# Side-chain substitutions in a minibinder against a bacterial DUF4440 protein

The target was a bacterial DUF4440 domain-containing protein.

Target sequence: MSFQDETAAFFANYVDAFARRDADALSELWEPVGLFPSPGGNFAMPREAFRDHCVTLMDFYRQQGVVRPLGKLLSASELFPNVAQARMAYRMEGEAGALIAEWEHVYILRRSDRWRISLTIADGEMAAWTARGAQL

Starting binder: SERLREFLERLGGYSFAIIRYIMKAGYKAKRTNPERAERIRAQARQILSDEDIDELLEIYEEIVKAQ

Predicted complex (target, then binder):
Amino acid sequence: MSFQDETAAFFANYVDAFARRDADALSELWEPVGLFPSPGGNFAMPREAFRDHCVTLMDFYRQQGVVRPLGKLLSASELFPNVAQARMAYRMEGEAGALIAEWEHVYILRRSDRWRISLTIADGEMAAWTARGAQL
Amino acid sequence: SERLREFLERLGGYSFAIIRYIMKAGYKAKRTNPERAERIRAQARQILSDEDIDELLEIYEEIVKAQ
Repeated sequence: MSFQDETAAFFANYVDAFARRDADALSELWEPVGLFPSPGGNFAMPREAFRDHCVTLMDFYRQQGVVRPLGKLLSASELFPNVAQARMAYRMEGEAGALIAEWEHVYILRRSDRWRISLTIADGEMAAWTARGAQL
Repeated sequence: SERLREFLERLGGYSFAIIRYIMKAGYKAKRTNPERAERIRAQARQILSDEDIDELLEIYEEIVKAQ
């Protein structure tokens, strides 16, 4: 399977886990500790904490009217063996295909037994929700 | 809340996951588990000033109490 096929399959699985509201599946697609670079420094998030975030996130999406989370892999490149960069566009749709919110995130993935997210530049989602006036 | 929105716009570039974790888990821990609250605050200091952490938690407390 090619790198591009593996990366597309990874993010299809990731988006499907959101659609199934499966926080366990989502968290297992991350390394045991994920890194979130921020303007003030790097935040190291344990998988368990990320899983707990995902549990409340699924409820938040439902409260906003999201019925279909969608994603599109915009780009992916293997930086060196078993380390990759990817950019994803996310679109949260309500009933009848109504746009609720959309954003983009960047990821670094690492492959051991399988691909997992090591790091994300996740600066888009908060801006999208605050722009709509959502209660976070 | 408008105060939270304005605060988050000023921060810019921070992850939704991180801010929600600090805000929600930090607030809950502050009320139920002081040792965990200190650990969460220590984590938050990796990316936020004490002043920003205090403001975030204060804003969240206002939101919770208004419900």

All structures were computed, and every outcome came from comparing predicted interfaces rather than from measurement.

## Helices 2 and 3

Carrying I19→G, the binder was predicted to bind more weakly than the starting design, the initial reference. I19, in helix 2, had rested against target M126, whereas the variant could not be placed reliably. Glycine probably cost both hydrophobic contact and helix stability.

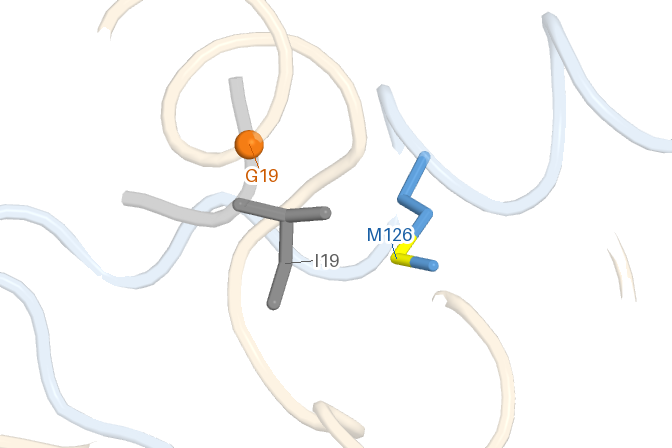
I19→G beside target M126, with the old side chain gray, the new residue orange and the target blue. Here and below, any dashes link polar atoms that lie close in one sampled model; only those that persist from model to model count as bonds in the text.

For the I47→Y variant, predicted affinity fell. I47, in helix 3, had fitted against target S38, G41, N42 and F43. Tyrosine may have been too bulky there, though its placement was uncertain.

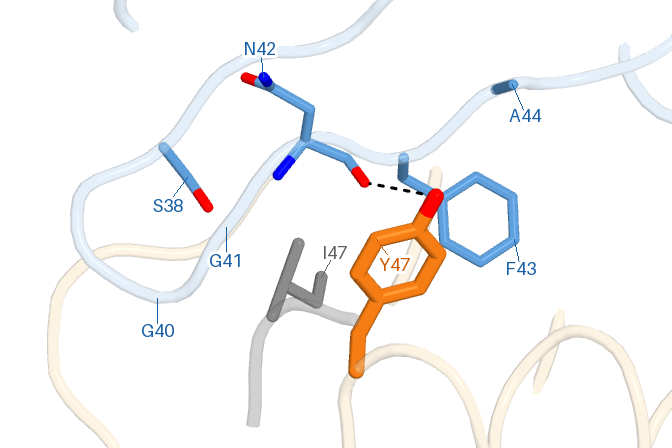
I47→Y near target S38, G41, N42 and F43.

Our model suggested that R20→Q enhanced recognition of the target, and this variant became the reference. In helix 2, arginine had touched target H53 and hydrogen-bonded to target T56 and the L136 backbone; glutamine only grazed target T56 and F60. Meanwhile, binder A17 shifted onto target L57, and binder Y21 onto target D52 and H53. The shorter, neutral side chain perhaps let the helix settle better, outweighing the lost bonds.

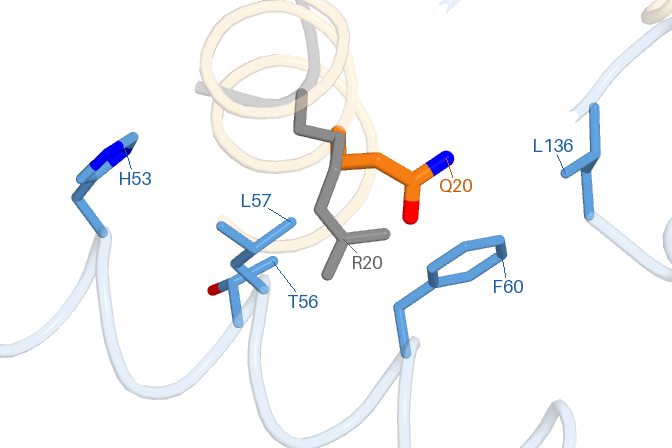
R20→Q among target H53, T56, F60 and L136.

K24→G appeared in the model to render the binder far less potent at binding. K24, in helix 2, had leaned on target T56, which glycine scarcely reached. Contacts also shifted elsewhere, suggesting that the lysine helped position the binder.

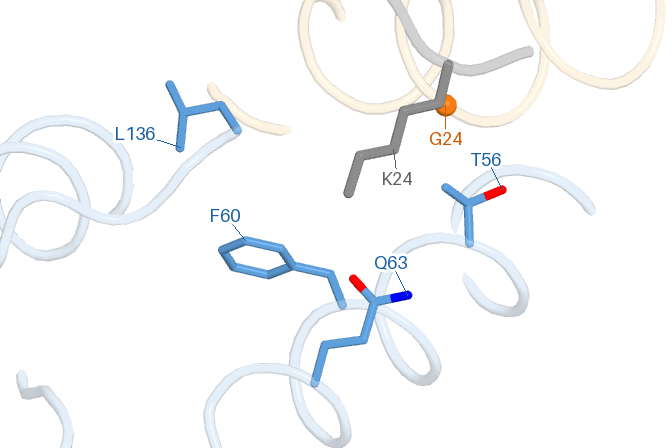
K24→G near target T56 and L136.

## Helix 1 and the following loop

The R5→E mutant looked like a step backward in the prediction. R5, in helix 1, had touched target T130; glutamate found no lasting partner, and binder L8 lost that threonine too. Either shorter reach or reversed charge could have been responsible.

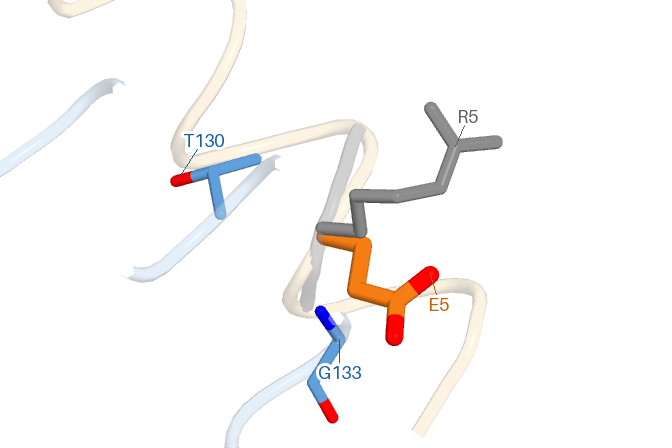
R5→E near target T130 and G133.

As a result of G12→D, computed affinity increased, and the substitution joined the reference. The loop glycine had brushed target M126, while aspartate also skimmed target P39 and A127. Such faint contacts did not explain the gain.

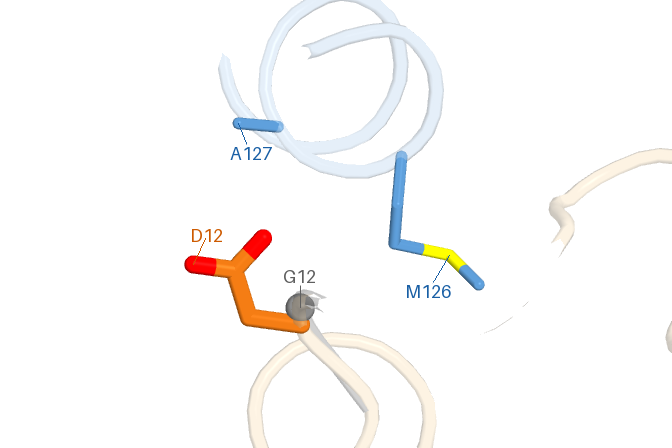
G12→D beside target M126 and A127.

## The binding face of helix 2

Carrying K24→S, the binder was expected to be far weaker than the reference. Lysine had lain against target T56, and with serine no dependable arrangement emerged. Together with the glycine result, this suggested that the position needed a long side chain, a positive charge or both.

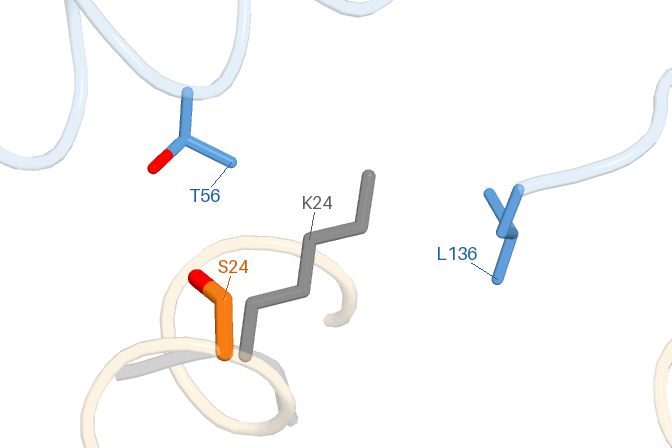
K24→S laid onto the earlier design's pose, near target T56 and L136.

For the A17→P + I18→V variant, modelled affinity dropped. Alanine had touched target L57, whereas proline made a backbone hydrogen bond to target H53. Valine kept isoleucine's partners, target F36 and F43, but binder Q46 lost target F43. Proline's rigidity or valine's smaller size may have hurt; the trial did not separate them.

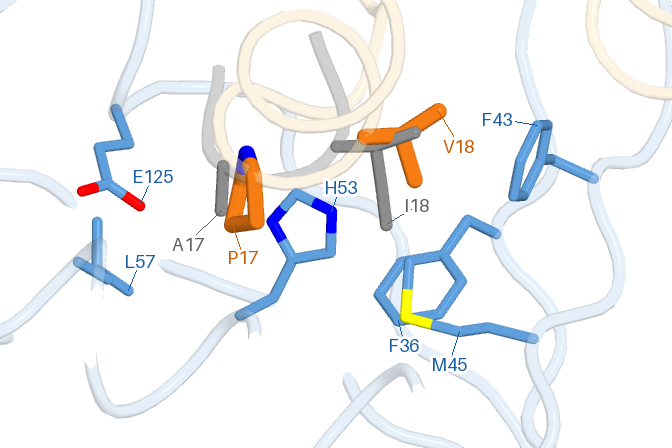
A17→P + I18→V among target F36, F43, H53 and L57.

Our model suggested that F16→L severely hindered recognition. F16 had nestled among target F60, E125, M126 and W129, and the leucine variant had no convincing placement. Although hydrophobic, leucine lacks the broad, flat ring that probably suited this partly aromatic pocket.

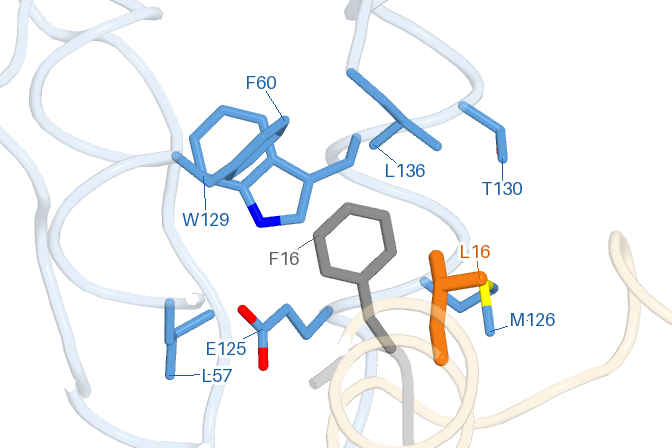
F16→L laid onto the earlier design's pose, among target F60, E125, M126 and W129.

L8→Y + Q20→F was predicted to leave the binder much less potent at binding. In helix 1, tyrosine kept leucine's contact with target M126 but lost target T130, while binder position 20 switched from target F60 to T56. Binder Y14 also lost target S38 and P39, and binder Y21 lost target F43. Either new ring might have displaced the binder.

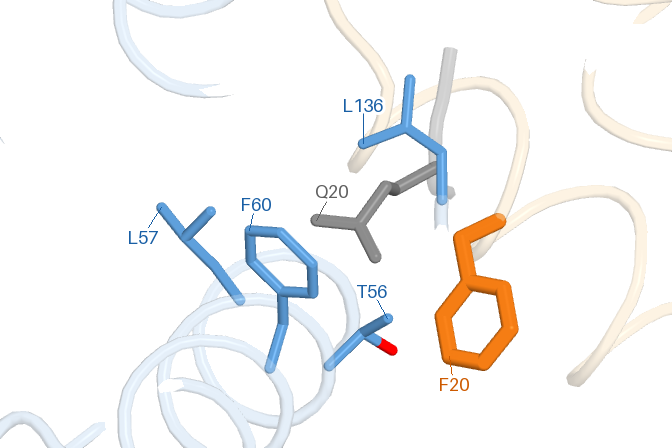
Q20→F near target T56, L57 and F60.

## Around the target's P39–G40 turn

The G13→V + Y14→M mutant looked like a large step backward in the model. In the binder's loop, G13 had lightly touched target P37, S38 and P39, whereas valine made no stable contact. Methionine kept tyrosine's packing against target S38 and P39 and reached D123, but lost the hydrogen bond to the target's G40 backbone. That bond, glycine's flexibility or both may have mattered.

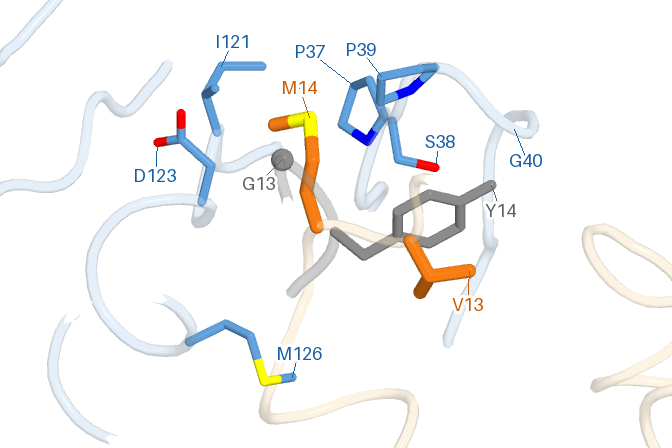
G13→V + Y14→M near target S38, P39, G40 and D123.

As a result of I47→E, predicted affinity decreased sharply. Isoleucine had covered target G40 through F43, and the variant found no reliable position. Burying a charge there was probably costly. Since tyrosine had also lost ground, the site seemed to prefer a compact hydrophobic side chain.

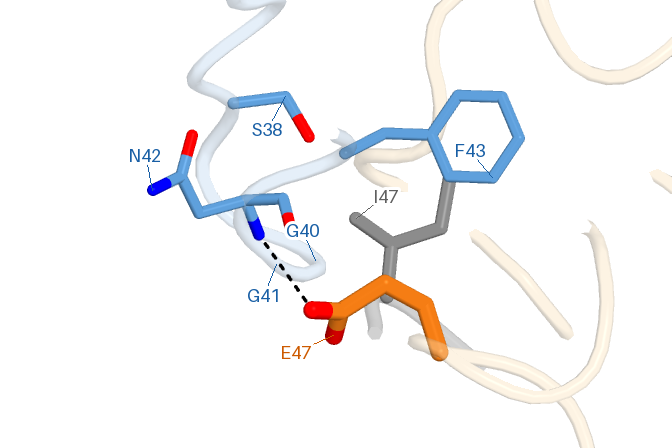
I47→E beside target G40, G41, N42 and F43.

## Around target F60

Carrying Q20→M, the binder was predicted to bind about as well as the reference, which kept glutamine. Both side chains lay against target F60, so their similar length and flexibility may have counted for more than polarity.

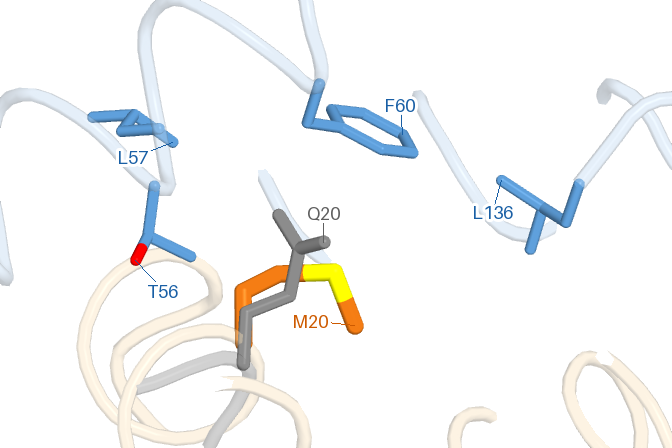
Q20→M near target T56, F60 and L136.

For the F16→M variant, computed affinity fell steeply. Methionine still reached target F60, E125, M126 and W129, and added L136. However, binder A17, I22 and I47 lost target L57, F43 and N42, respectively. As with leucine, the missing ring was the likely cause: touching the same residues need not mean filling their pocket equally well.

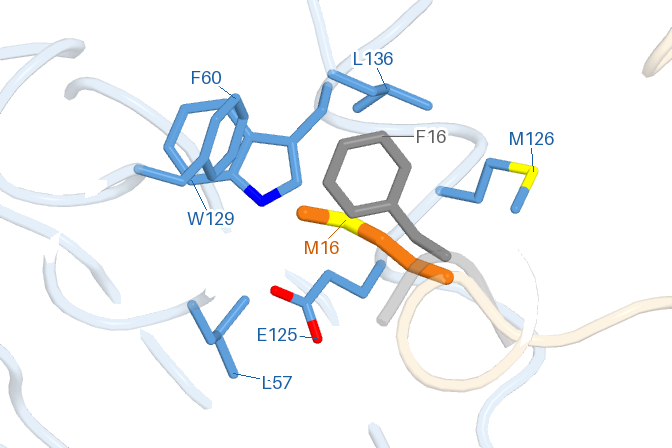
F16→M among target F60, M126, W129 and L136.

## The flanks of the interface

Our model suggested that M23→A + Q46→N enhanced recognition, and both entered the reference. In helix 2, methionine had pressed on target L136, which alanine hardly reached. In helix 3, glutamine's contact with target F43 gave way to asparagine's glancing contacts with target G40, G41 and N42. Binder A17 and Q20 gained hydrogen bonds to target H53, and binder L4 reached target Q135, although binder R36 lost its salt bridge to target D52. The smaller side chains perhaps allowed closer seating, but neither could be credited alone.

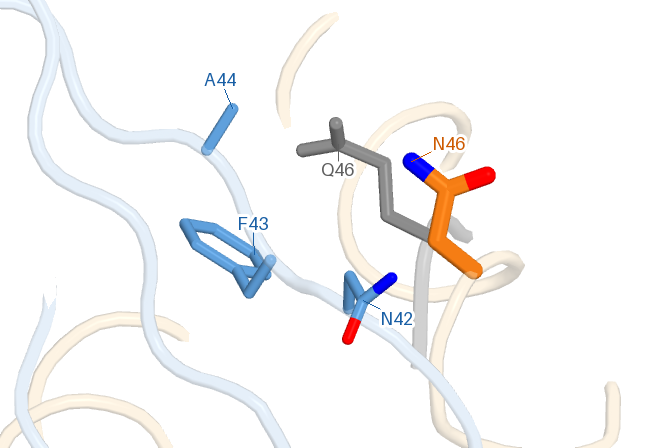
Q46→N near target N42, F43 and A44.

Y14→Q appeared in the prediction to make the binder far less potent at binding. The loop tyrosine had covered target S38, P39 and G40 and hydrogen-bonded to the G40 backbone. Glutamine offered only a hydrogen bond to target S38, and binder S15 lost target F36. A polar group apparently could not replace the combination of ring and hydroxyl.

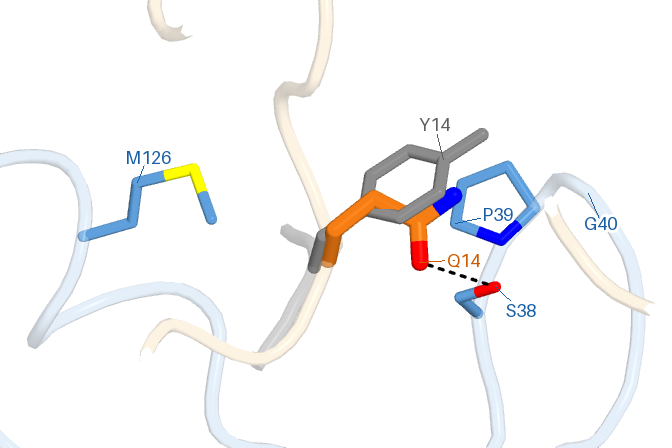
Y14→Q beside target S38, P39 and G40.

## The whole interface

The best design carried G12→D + R20→Q + M23→A + Q46→N. It was predicted to bind far better than the start, with a confidently modelled interface.

Final binder: SERLREFLERLDGYSFAIIQYIAKAGYKAKRTNPERAERIRAQARNILSDEDIDELLEIYEEIVKAQ

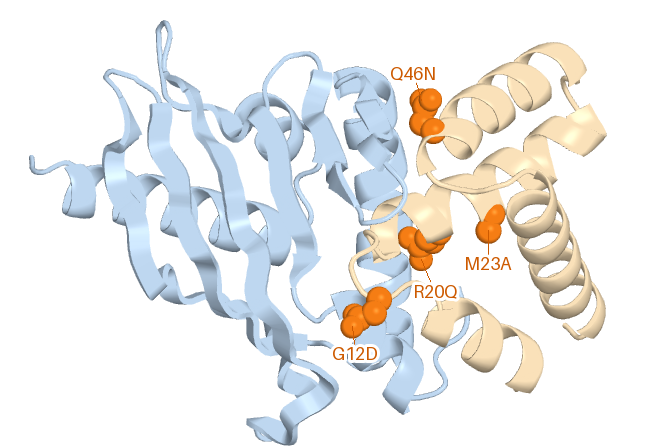
The final complex, with the target pale blue, the binder pale orange and side chains differing from the start as orange spheres.

The predictions favored aromatic anchors on the binder: F16 in the pocket formed by target F60, M126 and W129, and Y14 across the target's P39–G40 turn. They also favored aliphatic packing, with binder I19 on target M126 and binder I47 beside target F43, and long, basic side chains, with binder K24 at target T56 and binder R5 in helix 1.

Elsewhere on the binder, they preferred aspartate at position 12, flexible, neutral glutamine or methionine at 20, and the smaller pair A23 and N46. They disfavored removing either anchor's ring, truncating I19 or K24, reversing the charge of R5, and placing a bulky ring or an acid at position 47.